# Fitting a minibinder to an acyl carrier protein

A phenylalanine in a loop is the only aromatic residue at this site on an acyl carrier protein from Verrucomicrobiota. Beside it runs a helix that mixes nonpolar and acidic side chains. The binder has 75 residues in three helices. All structures and binding effects here come from computation, not measurement.

Target: MNDKLLVIVNQVRANKALPLLPALESTDRLREDLGFESLDLAELTVRIEEEFGVDVFADGLVNTVGEIHDRLTGSRKG

Starting binder: SESREEYDRAERKIKLFENLLKFLDLSPDIKAKIRSKISKMKFILKNNKPDDLTEKDIKDLRDFIKAAIDILVKN

The predicted pose of the binder on its target:
Amino acid sequence: MNDKLLVIVNQVRANKALPLLPALESTDRLREDLGFESLDLAELTVRIEEEFGVDVFADGLVNTVGEIHDRLTGSRKG
Amino acid sequence: SESREEYDRAERKIKLFENLLKFLDLSPDIKAKIRSKISKMKFILKNNKPDDLTEKDIKDLRDFIKAAIDILVKN
Repeated sequence: MNDKLLVIVNQVRANKALPLLPALESTDRLREDLGFESLDLAELTVRIEEEFGVDVFADGLVNTVGEIHDRLTGSRKG
Repeated sequence: SESREEYDRAERKIKLFENLLKFLDLSPDIKAKIRSKISKMKFILKNNKPDDLTEKDIKDLRDFIKAAIDILVKN
């Protein structure tokens, strides 16, 4: 779950020649901290949907790793 | 069945791509290319029942999905 998300984030980062991250924090911002532009975010959501069966943008943009986790867990308090 | 599985996958991918077009500020060129693939996929789905896709329709859906993904991944 967290490990799978880190792998996906690092796949997108590698495609942009960015250094791999050792870990994700819930407060990491997709654009400012992970370095993703709109096209990278498109790739990210495609890979997440392939892995988890969830479109994390279905209810609008998310901005942080924590928000991705919330969407993956079905919006349960967590 | 393979037909139903690919039909359902195409429906999910269409919705995914439509949400990307709606919420992300992608370039007009990329948006146009993605919309073209969505339209071709929708045409196949509109004209068939989920269990009645031909082998050609299945291949075409897979190819359109791959082409759309490649547009997003290749920049």

Every substitution is in the binder. Each candidate is made from and compared with the current lead, initially the starting design.

## Candidate 1

Q: What follows from K13D and F23P in helix 1, with I30M in helix 2?

A: The calculation strongly disfavors them and yields no reliable pose. Binder K13 forms salt bridges with target E49 and E50, which aspartate would likely repel. Proline could distort the helix where F23 meets target F57, G60 and L61, and I30 normally touches target L39. No single cause is isolated.

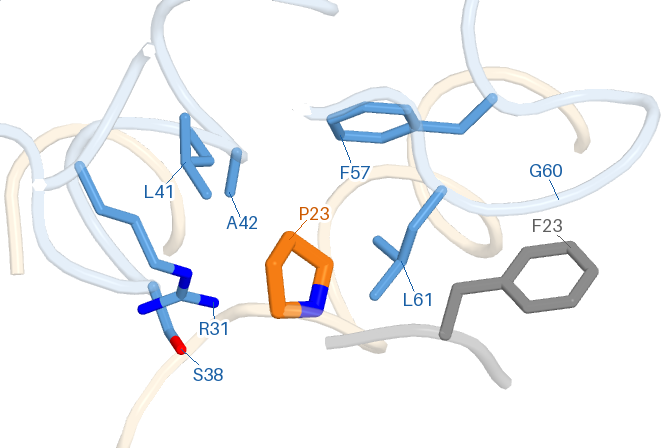
F23P near target F57, G60 and L61, with the old side chain gray, the new one orange and target residues blue. Dashes in these pictures mark polar contacts in a single prediction; some don't hold up in repeat predictions, and the text doesn't count them.

## Candidate 2

Q: How do R12K and F23N in helix 1 fare with F43D in helix 2?

A: They are predicted to be beneficial. Binder position 12 trades a salt bridge with target E49 for a hydrogen bond to the target G53 backbone. N23 gives up some ring packing but still touches target L61, and its amide hydrogen-bonds to the target F57 backbone. Binder position 43 has no stable contact either way. Credit cannot be divided, and all three pass into the new lead.

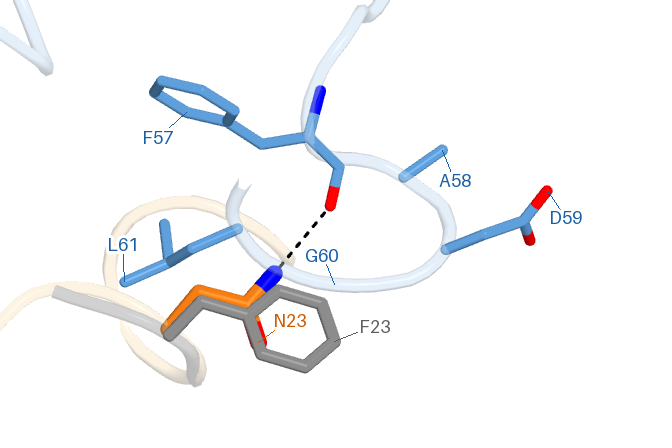
F23N beside target F57, G60 and L61.

## Candidate 3

Q: What does L26V do in the loop after helix 1?

A: It is expected to hurt. Both side chains contact target S38 and L39, so the contacts do not explain the loss, though the shorter valine may fit less snugly.

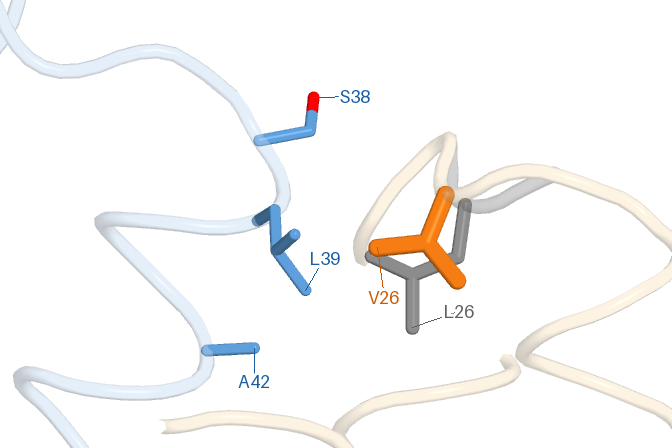
L26V beside target S38, L39 and A42.

## Candidate 4

Q: What about K12T and N23F in helix 1, with L24Q in the following loop?

A: This set is predicted to be highly deleterious, with no dependable pose. It removes the side chains that bond to the target backbone at G53 and F57. It also puts a polar amide where binder L24 lies against target L41, A42 and L61, plausibly a poor match for that nonpolar patch.

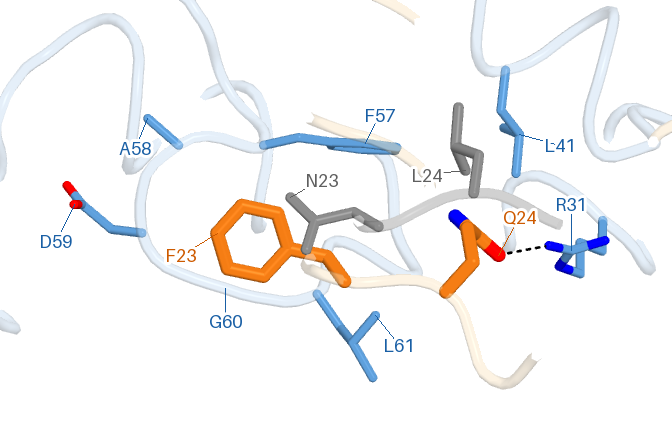
L24Q and N23F near target L41, F57 and L61.

## Candidate 5

Q: How does the loop substitution L24F compare?

A: The calculation favors it. The ring keeps leucine's contacts with target L41, A42 and L61 and adds S38 and F57, suggesting that it fills the patch more completely. Nearby packing shifts: binder L16 gains target T45 and binder L26 gains target A42, while binder L20 and L72 loosen. F24 joins the current lead.

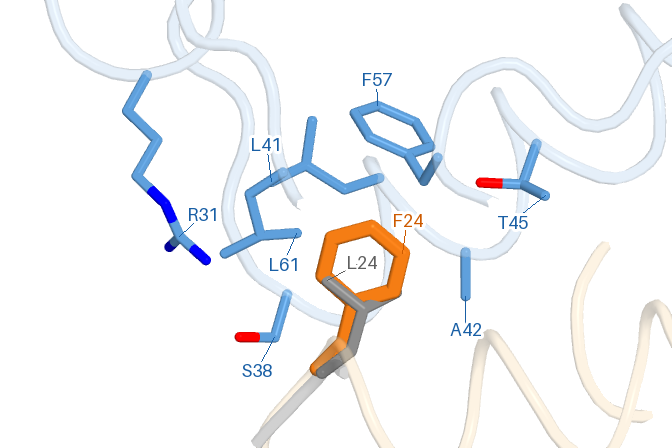
L24F among target S38, L41, A42, F57 and L61.

## Candidate 6

Q: What happens with L20I in helix 1, F24D in the loop and L72M in helix 3?

A: Predicted binding falls sharply, and the pose becomes uncertain. Binder L20 and L72 only graze the target helix around A42 and V46, and both stay nonpolar. The likelier culprit is aspartate, which brings charge to the patch F24 covers.

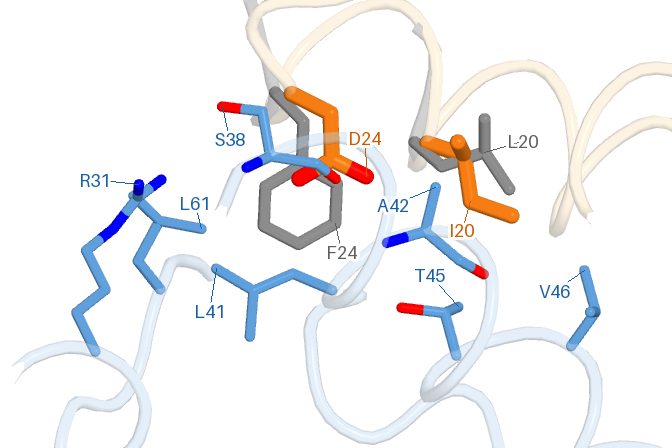
F24D and L20I near target L41, A42, T45 and V46.

## Candidate 7

Q: How do N19E and L20V in helix 1 perform with N75Q at the C terminus?

A: They are expected to hurt badly, and no credible pose emerges. Binder N19 hydrogen-bonds to target D55, so glutamate may set like charges together. Binder L20 and N75 touch the target only lightly, but their substitutions could also contribute.

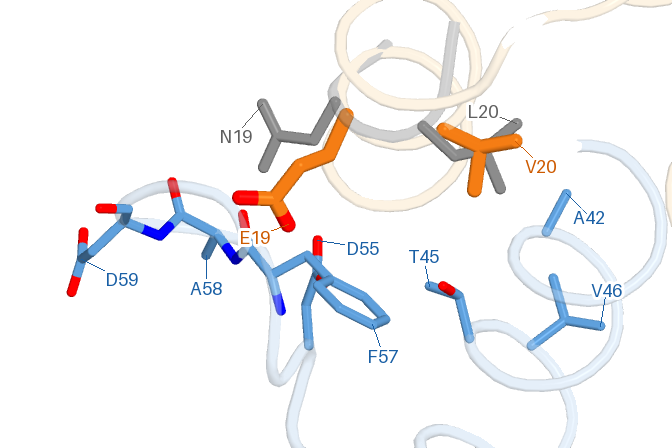
L20V and N19E near target A42, T45, V46 and D55.

## Candidate 8

Q: What is the effect of L16M in helix 1?

A: It is predicted to be neutral. Methionine, also nonpolar and similar in size, keeps leucine's contacts with target T45, V46, E49 and D55. The current lead retains leucine.

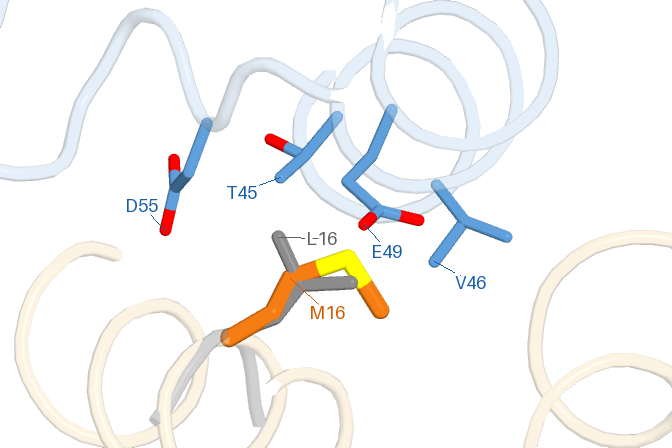
L16M beside target T45, V46, E49 and D55.

## Candidate 9

Q: And L16A at the same position?

A: Alanine is heavily disfavored by the calculation. It loses target T45 and V46 and only brushes E49 and D55, probably leaving a gap. New contacts, including a salt bridge from binder R9 to target E50, do not compensate.

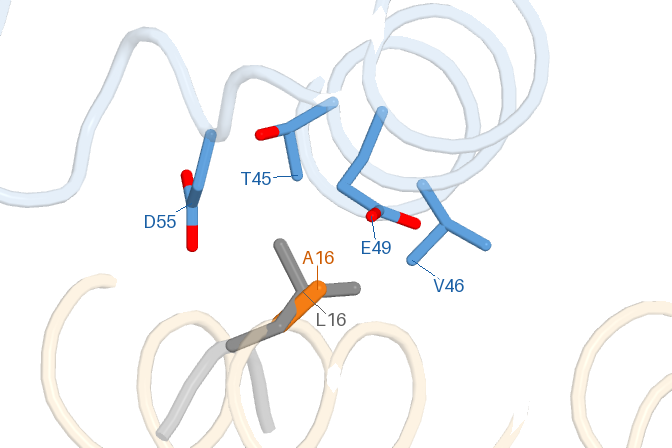
L16A beside target T45, V46, E49 and D55.

## Candidate 10

Q: What does F24E do in the loop?

A: A large loss is predicted, with no trustworthy pose. This substitution comes alone, so the effect belongs to position 24. A carboxylate is costly to strip of water and probably cannot replace a ring against target L41, A42, F57 and L61.

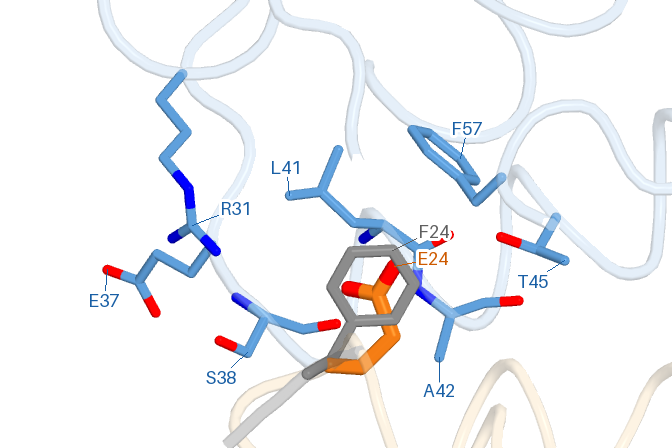
F24E near target S38, L41, A42 and F57.

## Candidate 11

Q: How do K13L, L20F and N23L, all in helix 1, fare?

A: The trio is predicted to be very deleterious and leaves the pose unresolved. Leucines cannot form the salt bridges to target E49 and E50 or the side-chain hydrogen bond to the target F57 backbone. A ring at binder position 20 may also crowd the target helix.

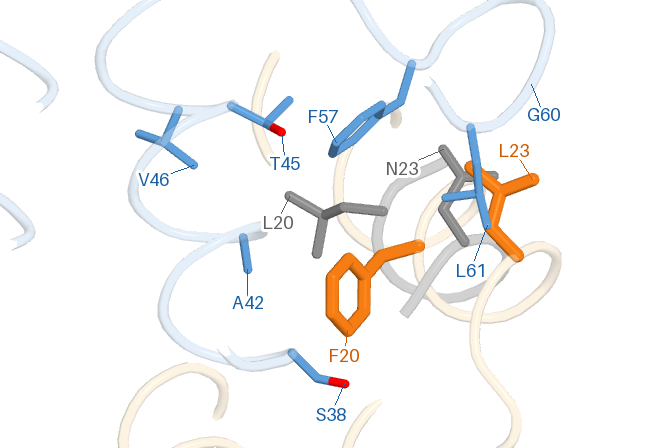
L20F and N23L near target A42, T45, F57 and L61.

## Candidate 12

Q: What follows from L26Y in the loop?

A: It is expected to hurt considerably. Leucine contacts target S38, L39 and A42, whereas tyrosine keeps only L39. Binder L16, N23 and I30 also lose contacts, although L20 and V73 gain some. With valine also disfavored, this spot seems to suit leucine's size and shape.

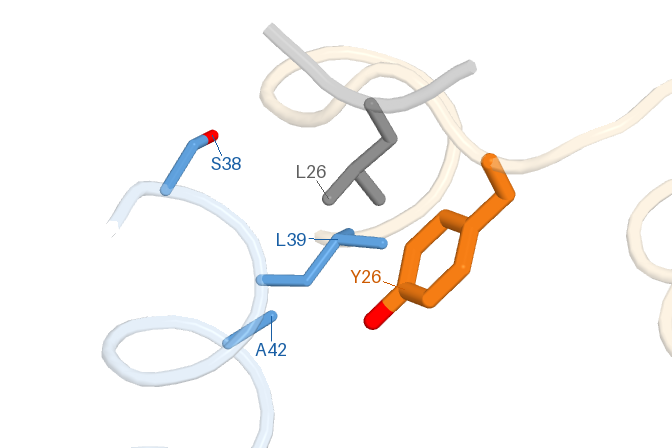
L26Y beside target S38, L39 and A42.

## Candidate 13

Q: What about L16R and N23D in helix 1, with L72E in helix 3?

A: The calculation strongly disfavors the combination and cannot place the binder confidently. Arginine puts charge where binder L16 meets target T45 and V46. Aspartate lacks the amide that can donate to the target F57 backbone, and glutamate may face target E43. Any of these could matter.

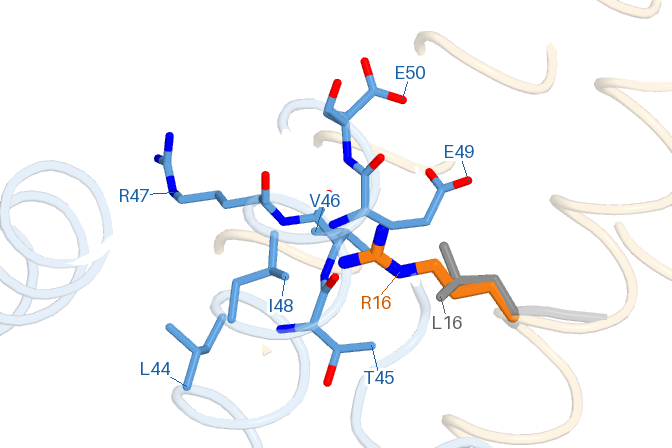
L16R near target T45, V46 and E49.

## Candidate 14

Q: How does K37L in helix 2 perform with R62Q and V73Y in helix 3?

A: Together they are expected to help. Binder V73 only skims target N15, E43, V46 and R47. Tyrosine packs against E43, V46 and R47 and makes a backbone-mediated hydrogen bond with N15. Its reach is a plausible explanation, since binder positions 37 and 62 have no stable target contact, but it is not tested alone. All three enter the current lead.

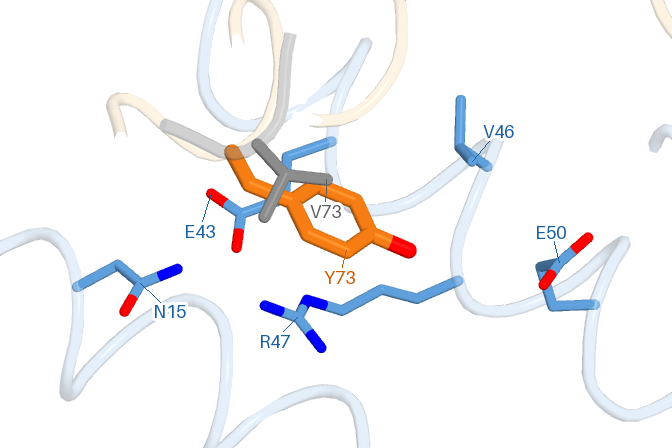
V73Y beside target N15, E43, V46 and R47.

## Candidate 15

Q: What happens with K13Y in helix 1, plus L72W and Y73M in helix 3?

A: The predicted effect is strongly deleterious. Binder Y13 still touches target E49 and hydrogen-bonds to E50, but cannot form salt bridges. M73 keeps only target R47. W72 packs more fully than leucine on target L39, A42, E43 and V46, yet binder L26 and I30 lose target L39, perhaps displaced by its bulk.

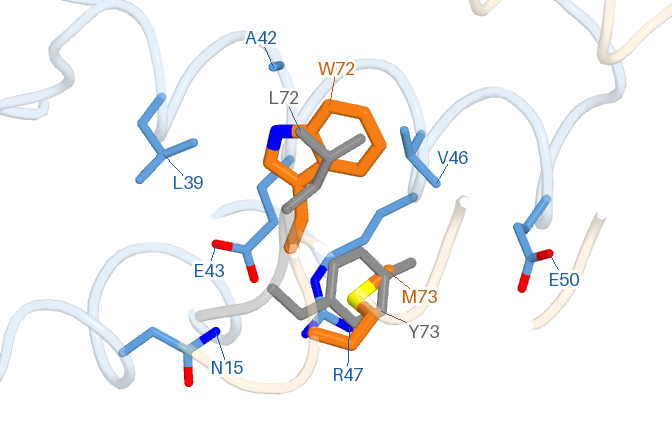
Y73M and L72W near target L39, E43, V46 and R47.

## Candidate 16

Q: How does F24V in the loop fare with I69L and I71L in helix 3?

A: The set is greatly disfavored by the calculation. Binder V24 keeps target S38 but loses L41, A42, F57 and L61. Binder L69 preserves the contact with target V46, and L71 newly grazes target L39. The uncovered nonpolar patch is the likeliest cause, though binder K12 also loses its bond to target G53.

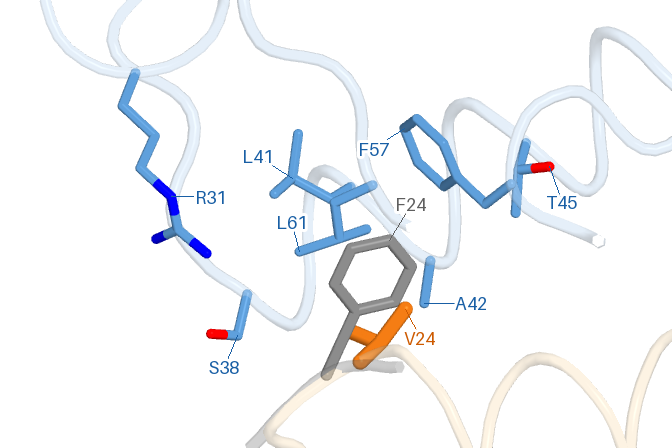
F24V near target S38, L41, A42, F57 and L61.

## Candidate 17

Q: What does L16F do in helix 1?

A: It is predicted to be deleterious. The ring contacts target T45, V46, E49 and D55, as leucine does, and some packing is gained elsewhere. However, binder K12 loses a salt bridge that the current lead makes with target E49, and binder N19 loses its hydrogen bond to target D55. The extra bulk may push these partners apart.

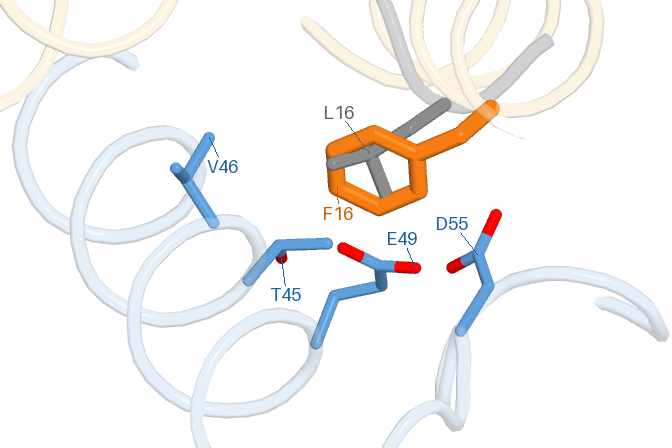
L16F beside target T45, V46, E49 and D55.

## Candidate 18

Q: What follows from K13I and L16S in helix 1, with F24Y in the loop?

A: They are expected to hurt severely, and the binder adopts a different pose. Binder I13 lies on target A42 and F57, with the salt bridges gone. S16 swaps packing for a hydrogen bond to target D55, and Y24 moves to target D59 and G60. The rearrangement prevents judging tyrosine by itself.

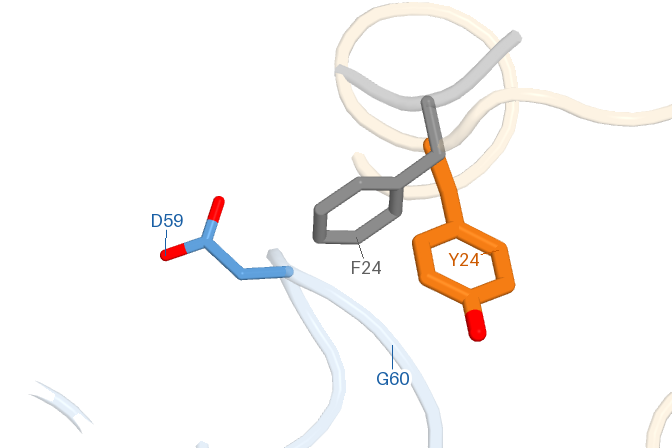
F24Y with target D59 and G60.

## The resulting design

Candidate 14 is the best overall, carrying R12K, F23N, L24F, K37L, F43D, R62Q and V73Y. It is strongly favored over the start, and its interface is predicted with confidence.

Final binder: SESREEYDRAEKKIKLFENLLKNFDLSPDIKAKIRSLISKMKDILKNNKPDDLTEKDIKDLQDFIKAAIDILYKN

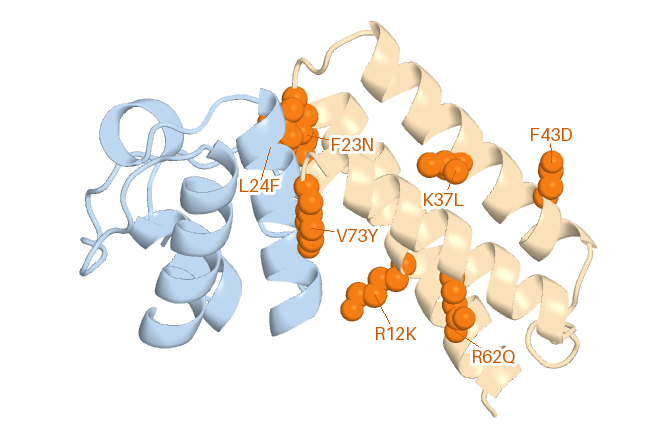
The whole complex, with the target pale blue, the binder pale orange and side chains that differ from the start as orange spheres.

## What this target wants

The predictions favor a nonpolar core edged by polar partners. Binder position 24 does best with phenylalanine over target L41, A42, F57 and L61. Position 16 calls for leucine or methionine against target T45 and V46, and position 26 for leucine against target S38, L39 and A42. Binder L20, I30 and I69 add nonpolar packing.

At the edges, the favored design has binder K12 and K13 facing target E49 and E50, and binder K74 pairing with target D40 and E43. Binder N19 and N23 hydrogen-bond to target D55 and the F57 backbone, while binder Y73 covers target E43, V46 and R47. Support for these choices comes from modelled contacts and combined substitutions, so it is less direct.

The predictions argue against an acid at binder position 24 and against either shrinking positions 16 and 26 or giving them aromatic rings. More tentatively, they discourage removing the positive charge at 13 or placing acids opposite the target's own.